# Nanobody swaps against the putative mRNA interferase YoeB

The target is the putative mRNA interferase YoeB from Bacteroidota: MYEVVLSKEAIEDYRELKHSHNAAFTKRIDRMLHQLEDTPTQGIGQPEPLKHQRSGYWSRRIDRPNRLVYRIDDETMTVRVESLIGHYED

The starting nanobody, numbered sequentially along its chain, is: QVQLVEYGGGSVQAGGYLRLSCVASGSIDSFFAIGWYRQAPGKERELVASIDNGVLTKYADSVKGRFTISRDNAKNTVYLQMNSLKPEDTAVYYCAASELPGRGYDYWGQGTQVTVSS

Backbone model:
Amino acid sequence: MYEVVLSKEAIEDYRELKHSHNAAFTKRIDRMLHQLEDTPTQGIGQPEPLKHQRSGYWSRRIDRPNRLVYRIDDETMTVRVESLIGHYED
Amino acid sequence: QVQLVEYGGGSVQAGGYLRLSCVASGSIDSFFAIGWYRQAPGKERELVASIDNGVLTKYADSVKGRFTISRDNAKNTVYLQMNSLKPEDTAVYYCAASELPGRGYDYWGQGTQVTVSS
Repeated sequence: MYEVVLSKEAIEDYRELKHSHNAAFTKRIDRMLHQLEDTPTQGIGQPEPLKHQRSGYWSRRIDRPNRLVYRIDDETMTVRVESLIGHYED
Repeated sequence: QVQLVEYGGGSVQAGGYLRLSCVASGSIDSFFAIGWYRQAPGKERELVASIDNGVLTKYADSVKGRFTISRDNAKNTVYLQMNSLKPEDTAVYYCAASELPGRGYDYWGQGTQVTVSS
């Protein structure tokens, strides 16, 4: 299993989204995060690798304006979540 | 600061049942994960069952089909129904919760003893 670690920005994003949205939305976010512990490249939100300046990062769609952006380190078995709010270029 | 309190521990004969309750001092909707661990004498603490903010549950292989975790958000309570109890289920059972992924379990109850006799 991977250890999922949130950056300071990601912690703020996570708390903001859970505060500002309903239970169904927050359940979807938590499900995505639990999937990162087991299968970081597979699951809901259409996980895809990012390119160019964001090479080495992955993205999952939370909703239209928000993306879960993260890095997978297989050597340390760690997934580092960088942000949840906002939309980075493809 | 969130507090967790376990109820429902005790002694029972093999084949019996118990239902543990974990009551939180605040809303359990705010937790990333909440669940039950157990520790038998001389052994390391092990996960028994966990439940996320939705309906996703996880169980140790040794308790699958016998134990059921559930939650009641209105009562800020998580339950562990333990059926078909065996002597090897004897342990102190702890309720535990985490607010965030990757931080481990930040909140722990005091533990409740479960003893299963032959």

All structures and binding effects here are computed, not measured.

## Candidate 1: Phe32→Val

The Phe32→Val swap in the binder's CDR1 loop is predicted to compromise affinity. It trades an aromatic ring for a small branched side chain, but neither version is placed reliably on the target, so contacts can't explain the decline. The starting design remains the running best.

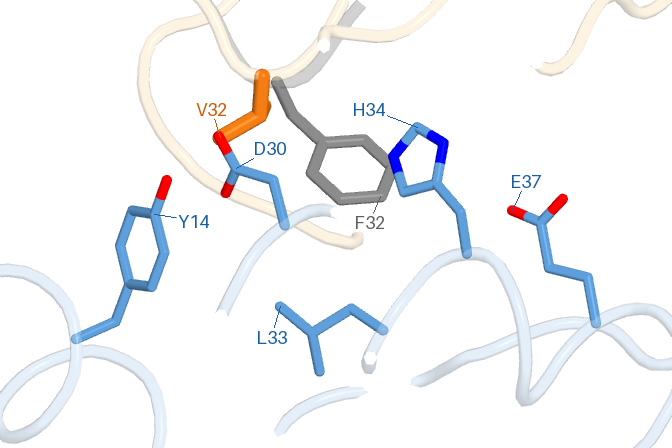
Phe32→Val near target Tyr14, Leu33 and His34, with the old side chain gray, the new one orange and target residues blue. Only one of the repeated predictions is pictured each time, with dashes for its possible hydrogen bonds; the text follows the consensus of the predictions, so the two can differ.

## Candidate 2: Phe31→Trp, Gly54→Asn and Gly102→Gln

With Phe31→Trp, Gly54→Asn and Gly102→Gln, the nanobody is expected to bind worse. Each CDR gains bulk, and two flexible glycines disappear. There is still no trustworthy complex to inspect, and no single swap can be blamed.

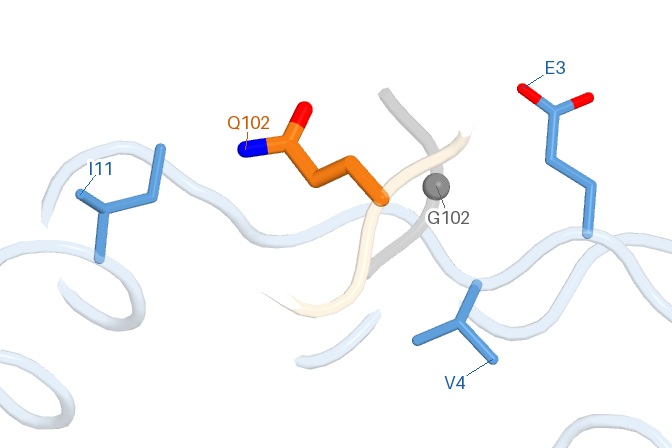
Gly102→Gln beside target Glu3, Val4 and Ile11.

## Candidate 3: Phe32→Ile and Leu100→Val

Per the model, Phe32→Ile with Leu100→Val probably impairs recognition. CDR1 and CDR3 each receive a hydrophobic side chain that branches close to the backbone. The binding geometry stays uncertain, leaving the cause open.

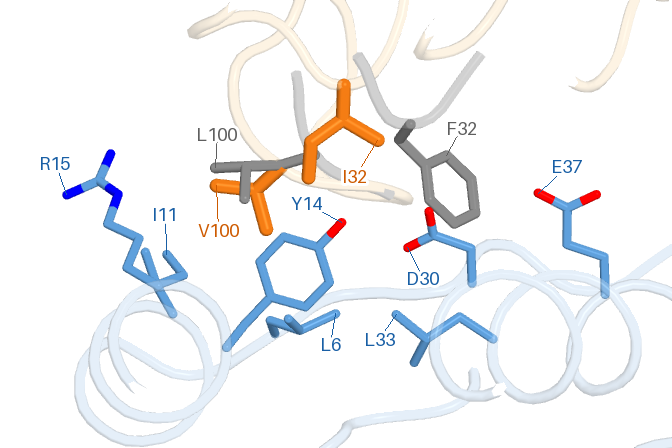
Phe32→Ile and Leu100→Val near target Ile11, Tyr14 and Leu33.

## Candidate 4: Phe32→Tyr and Ala33→Val

Two neighbors in CDR1 change, Phe32→Tyr and Ala33→Val, and the computed outcome is an improvement. The nanobody now has a well-defined position. Its Tyr32 rests against Asp30, Leu33 and His34 on a target helix, hydrogen bonding to His34 and Glu37 through its side chain and to His34 through its backbone.

Tyrosine keeps the ring and adds a hydroxyl, which plausibly suits this partly greasy, partly polar patch. Binder Val33 makes no lasting target contact but could help shape the loop, so the credit belongs to the pair. Both carry forward into the running best.

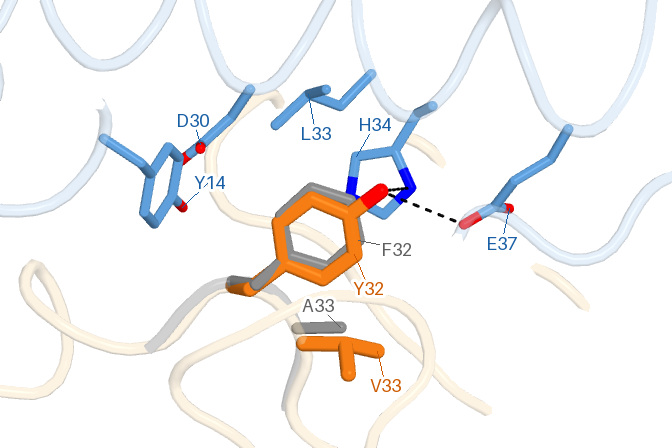
Phe32→Tyr and Ala33→Val with target Asp30, Leu33, His34 and Glu37.

## Candidate 5: Tyr32→His

The Tyr32→His swap severely compromises predicted affinity. Where tyrosine had a network of contacts with the target helix, the model no longer finds a dependable arrangement. Histidine is also aromatic and polar, but it may be too short to reach both target His34 and Glu37.

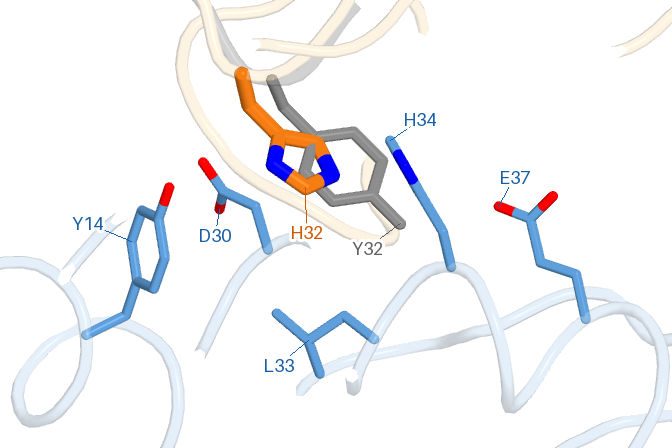
Tyr32→His beside target Leu33, His34 and Glu37.

## Candidate 6: Leu100→Ser

If Leu100→Ser is made in CDR3, the nanobody is expected to bind far worse. Leucine lies against target Ile11 and Tyr14, whereas the serine variant can't be placed with any certainty. A small polar side chain probably leaves that hydrophobic surface poorly covered.

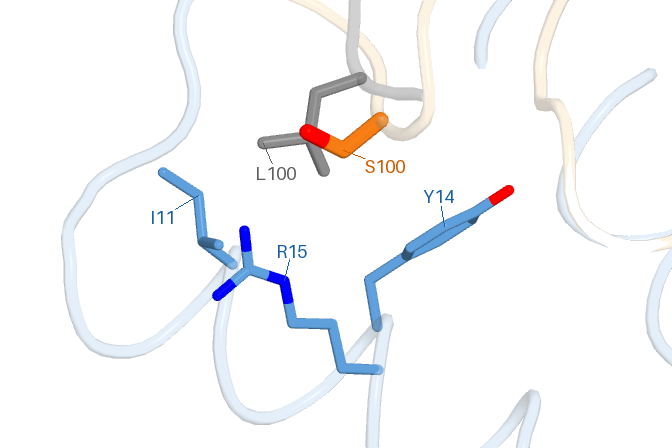
Leu100→Ser near target Ile11, Tyr14 and Arg15.

## Candidate 7: Leu100→Asp

According to the model, Leu100→Asp probably impairs recognition severely. Again the complex becomes ill-defined. Putting a carboxylate where leucine met target Ile11 and Tyr14 would likely sacrifice hydrophobic contact and add the cost of stripping water from a charge.

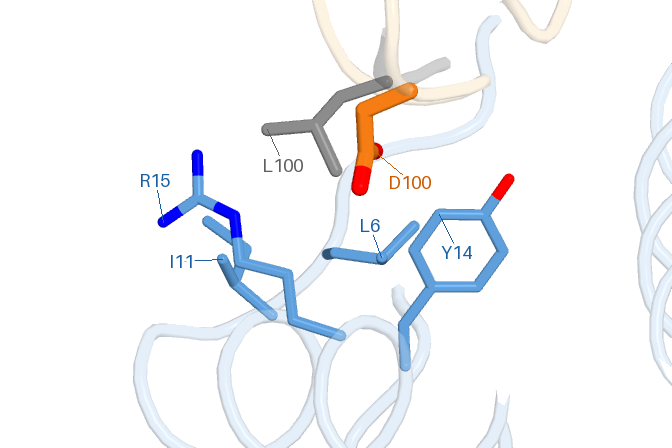
Leu100→Asp laid onto the earlier design's pose, with target Ile11, Tyr14 and Arg15.

## Candidate 8: Gly102→Ser

The swap is Gly102→Ser in CDR3, and the predicted outcome is a decline. Glycine forms a backbone-to-backbone hydrogen bond with Val4 on a target strand. Serine instead reaches the Val4 backbone with its side chain. The direct main-chain pairing seems preferable, perhaps because glycine permits a closer approach.

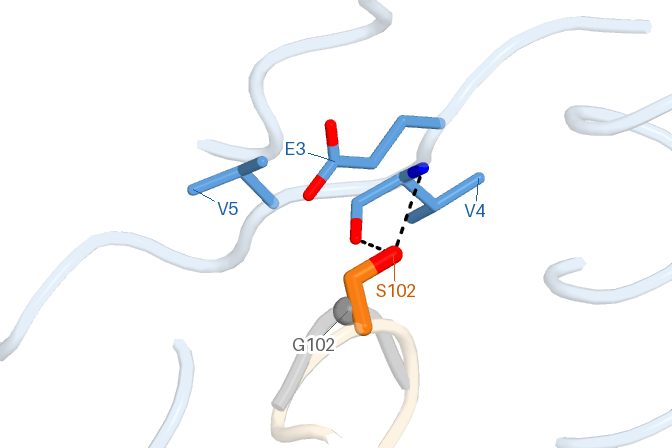
Gly102→Ser alongside target Glu3, Val4 and Val5.

## Candidate 9: Phe31→Asn, Tyr32→Ile and Leu100→Ile

Together, Phe31→Asn, Tyr32→Ile and Leu100→Ile sharply reduce modelled affinity, and no convincing complex remains. Binder Phe31 only grazed target Asp30, while Tyr32 and Leu100 made more substantial contacts. Losing the tyrosine's ring and hydroxyl is a reasonable suspect, though this combination doesn't isolate it.

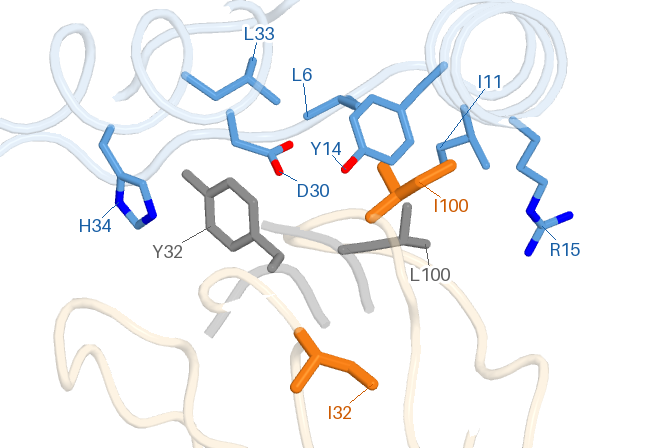
Leu100→Ile and Tyr32→Ile near target Ile11, Tyr14, Leu33 and His34.

## Candidate 10: Tyr32→Ala

With Tyr32→Ala, the nanobody is predicted to bind much worse. A methyl group can neither cover target Asp30, Leu33 and His34 as the ring did nor hydrogen bond to Glu37, and placement becomes unreliable. Binder Val33 is still present, so it apparently can't hold the interface together without the tyrosine.

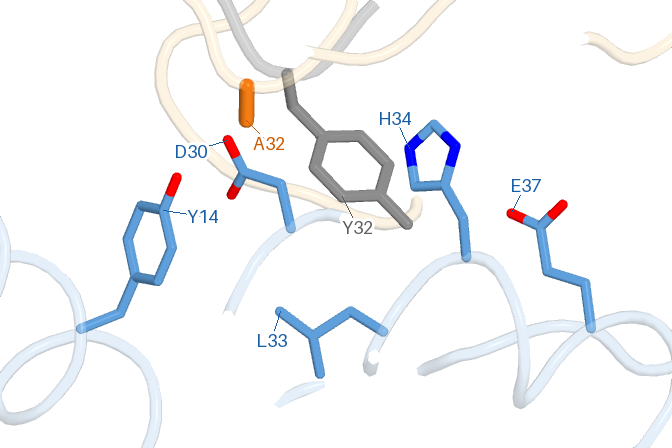
Tyr32→Ala with target Asp30, Leu33, His34 and Glu37.

## Candidate 11: Leu100→Val

Per the model, Leu100→Val probably weakens recognition. Valine keeps the contact with target Ile11, which binder Arg103 now also touches, but loses Tyr14. The decline is milder than with serine or aspartate, suggesting that hydrophobic character does part of the job and leucine's reach does the rest.

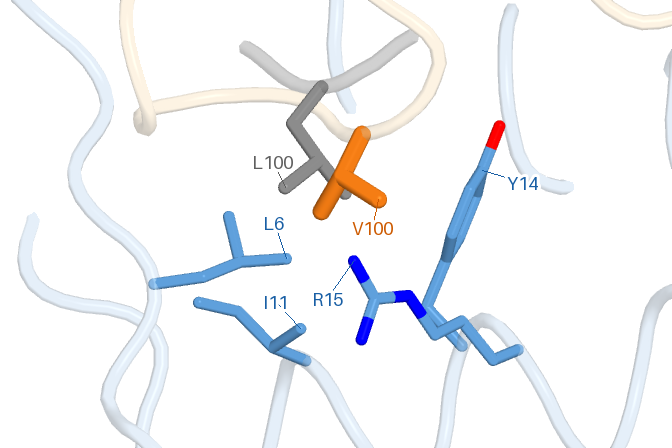
Leu100→Val beside target Leu6, Ile11 and Tyr14.

## Candidate 12: Tyr32→Trp and Pro101→Ala

The binder receives Tyr32→Trp and Pro101→Ala, and computed binding declines steeply. The model can't settle on where this variant sits. Tryptophan lacks the hydroxyl and may crowd the helix, while alanine removes the CDR3 proline ring that nestled against target Val4 and Leu6. Either or both could be responsible.

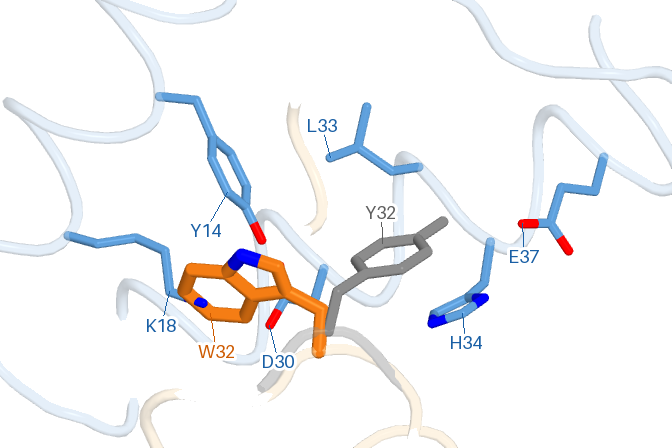
Tyr32→Trp laid onto the earlier design's pose, near target Leu33, His34 and Glu37.

## Candidate 13: Asp52→Pro

The Asp52→Pro swap in CDR2 greatly boosts predicted affinity. Both residues lean on target His34, so the gains appear nearby: the backbone of binder Gly54 now hydrogen bonds to target Arg31, and binder Val55 settles against Arg31 and His34.

Proline restricts the backbone and may hold CDR2 in a shape that fits the helix. Removing a negative charge could also help. Binder Leu100 loses its contact with target Ile11, apparently an affordable cost. Pro52 joins Tyr32 and Val33 in the running best.

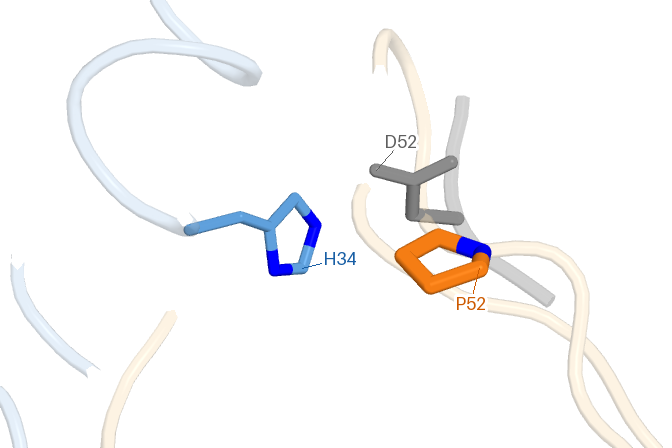
Asp52→Pro next to target His34.

## Candidate 14: Pro52→Ser, Gly54→Leu and Lys58→Asp

If Pro52→Ser, Gly54→Leu and Lys58→Asp are made in CDR2, binding is expected to be far worse. Ser52 still touches target His34. Leu54 lies against Arg31 and His34 but lacks glycine's backbone hydrogen bond to Arg31, and Asp58 drops lysine's faint contacts with target Met1 and Glu37.

Elsewhere, binder Tyr32 loses its backbone bond to His34, Asn53 leaves target Lys27, and Val55 leaves Arg31. In exchange, Asn53 hydrogen bonds to His34, binder Leu56 touches that histidine, and Leu100 regains target Ile11. The new contacts seem a poor substitute for the earlier arrangement.

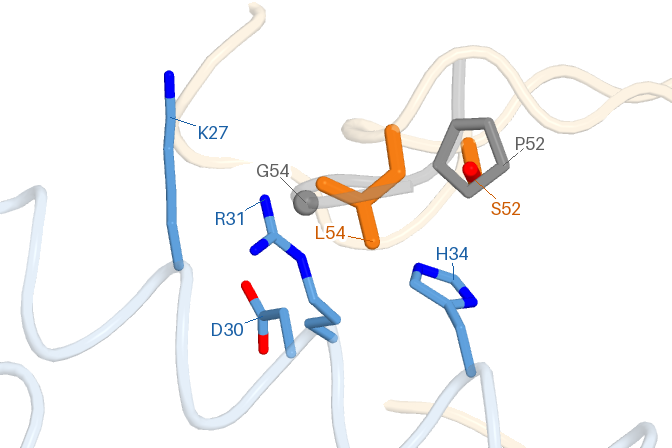
Gly54→Leu and Pro52→Ser with target Lys27, Asp30, Arg31 and His34.

## Candidate 15: Pro101→Arg and Gly102→Leu

The model suggests that Pro101→Arg with Gly102→Leu badly impairs recognition. In the running best, Pro101 sits among target Val4, Leu6 and Leu33, and Gly102 pairs with the Val4 backbone. The variant has no reliable placement, plausibly because it brings charge to a hydrophobic patch and bulk to a close backbone contact.

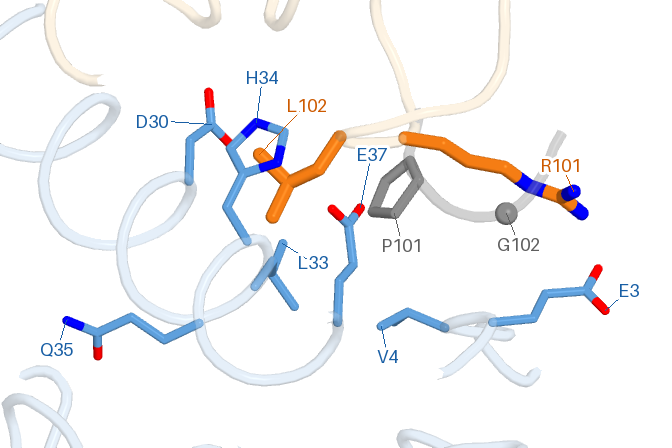
Pro101→Arg and Gly102→Leu laid onto the earlier design's pose, near target Glu3, Val4 and Leu33.

## Candidate 16: Asn53→Arg, Val55→Tyr and Pro101→Phe

The swaps are Asn53→Arg, Val55→Tyr and Pro101→Phe, and the predicted outcome is a large decline. Binder Asn53 had touched target Lys27 and hydrogen bonded to Asp30, Val55 had met Arg31 and His34, and Pro101 had occupied the hydrophobic patch. All three replacements are larger, so crowding is possible, but the complex is too uncertain to confirm it.

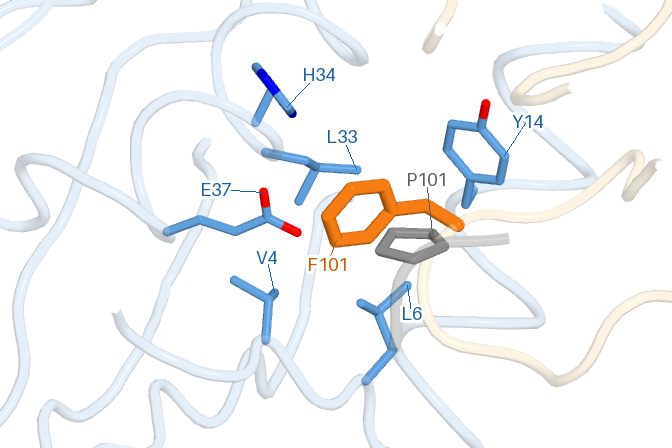
Pro101→Phe among target Val4, Leu6 and Leu33.

## Candidate 17: Ser30→Arg, Ser98→Lys and Tyr105→Phe

Combining Ser30→Arg, Ser98→Lys and Tyr105→Phe boosts predicted affinity. In CDR1, Arg30 keeps the backbone hydrogen bond that serine made to target Lys18. In CDR3, positions 98 and 105 make no persistent target contact before or after.

Other CDR3 residues gain contacts: the Glu99 backbone hydrogen bonds to target Tyr14, Leu100 recovers Ile11, and Arg103 lies against Glu3. This suggests an indirect adjustment of the loop, which can't be assigned to one swap. All three enter the running best.

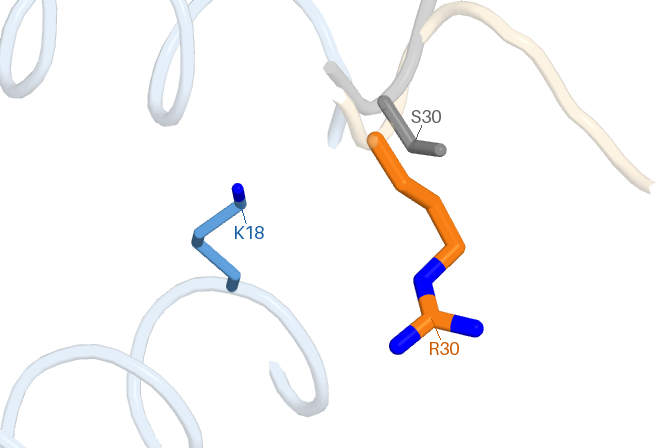
Ser30→Arg beside target Lys18.

## The overall best design

Candidate 17 is the overall best, with far better predicted binding than the start and a confidently modelled interface. It carries Ser30→Arg, Phe32→Tyr, Ala33→Val, Asp52→Pro, Ser98→Lys and Tyr105→Phe.

Its sequence is: QVQLVEYGGGSVQAGGYLRLSCVASGSIDRFYVIGWYRQAPGKERELVASIPNGVLTKYADSVKGRFTISRDNAKNTVYLQMNSLKPEDTAVYYCAAKELPGRGFDYWGQGTQVTVSS

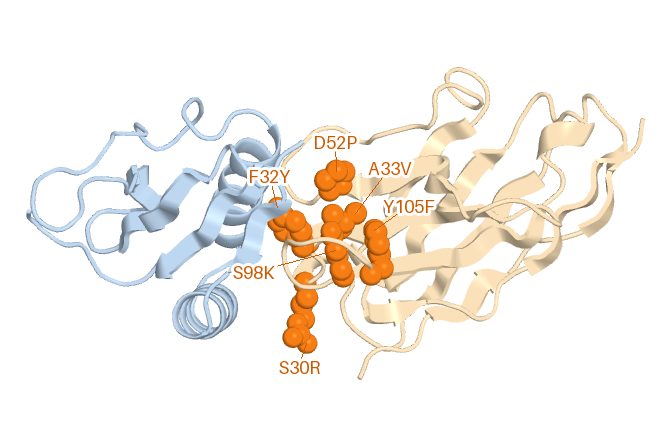
The whole final complex, with the target pale blue, the binder pale orange and side chains that differ from the start as orange spheres.

## What this target wants from a binder

In CDR1, the predictions favor tyrosine at position 32, with its ring against the target helix and hydrogen bonds to His34 and Glu37. In CDR2, they favor proline at 52, followed by Asn53, Gly54 and Val55 engaging target Lys27, Asp30, Arg31 and His34.

In CDR3, they favor leucine at 100 to span target Ile11 and Tyr14, a compact proline at 101 against Val4, Leu6 and Leu33, and glycine at 102 for backbone pairing. Binder Arg103 adds a salt bridge to target Glu3. Support for positions 53–55 and 101 is less direct, since they change only in combinations, as do the retained Arg30, Val33, Lys98 and Phe105.

The predictions argue against shrinking binder Tyr32, making position 100 shorter or polar, giving position 102 a side chain, or loading the contacting CDR2 and CDR3 turns with bulky residues.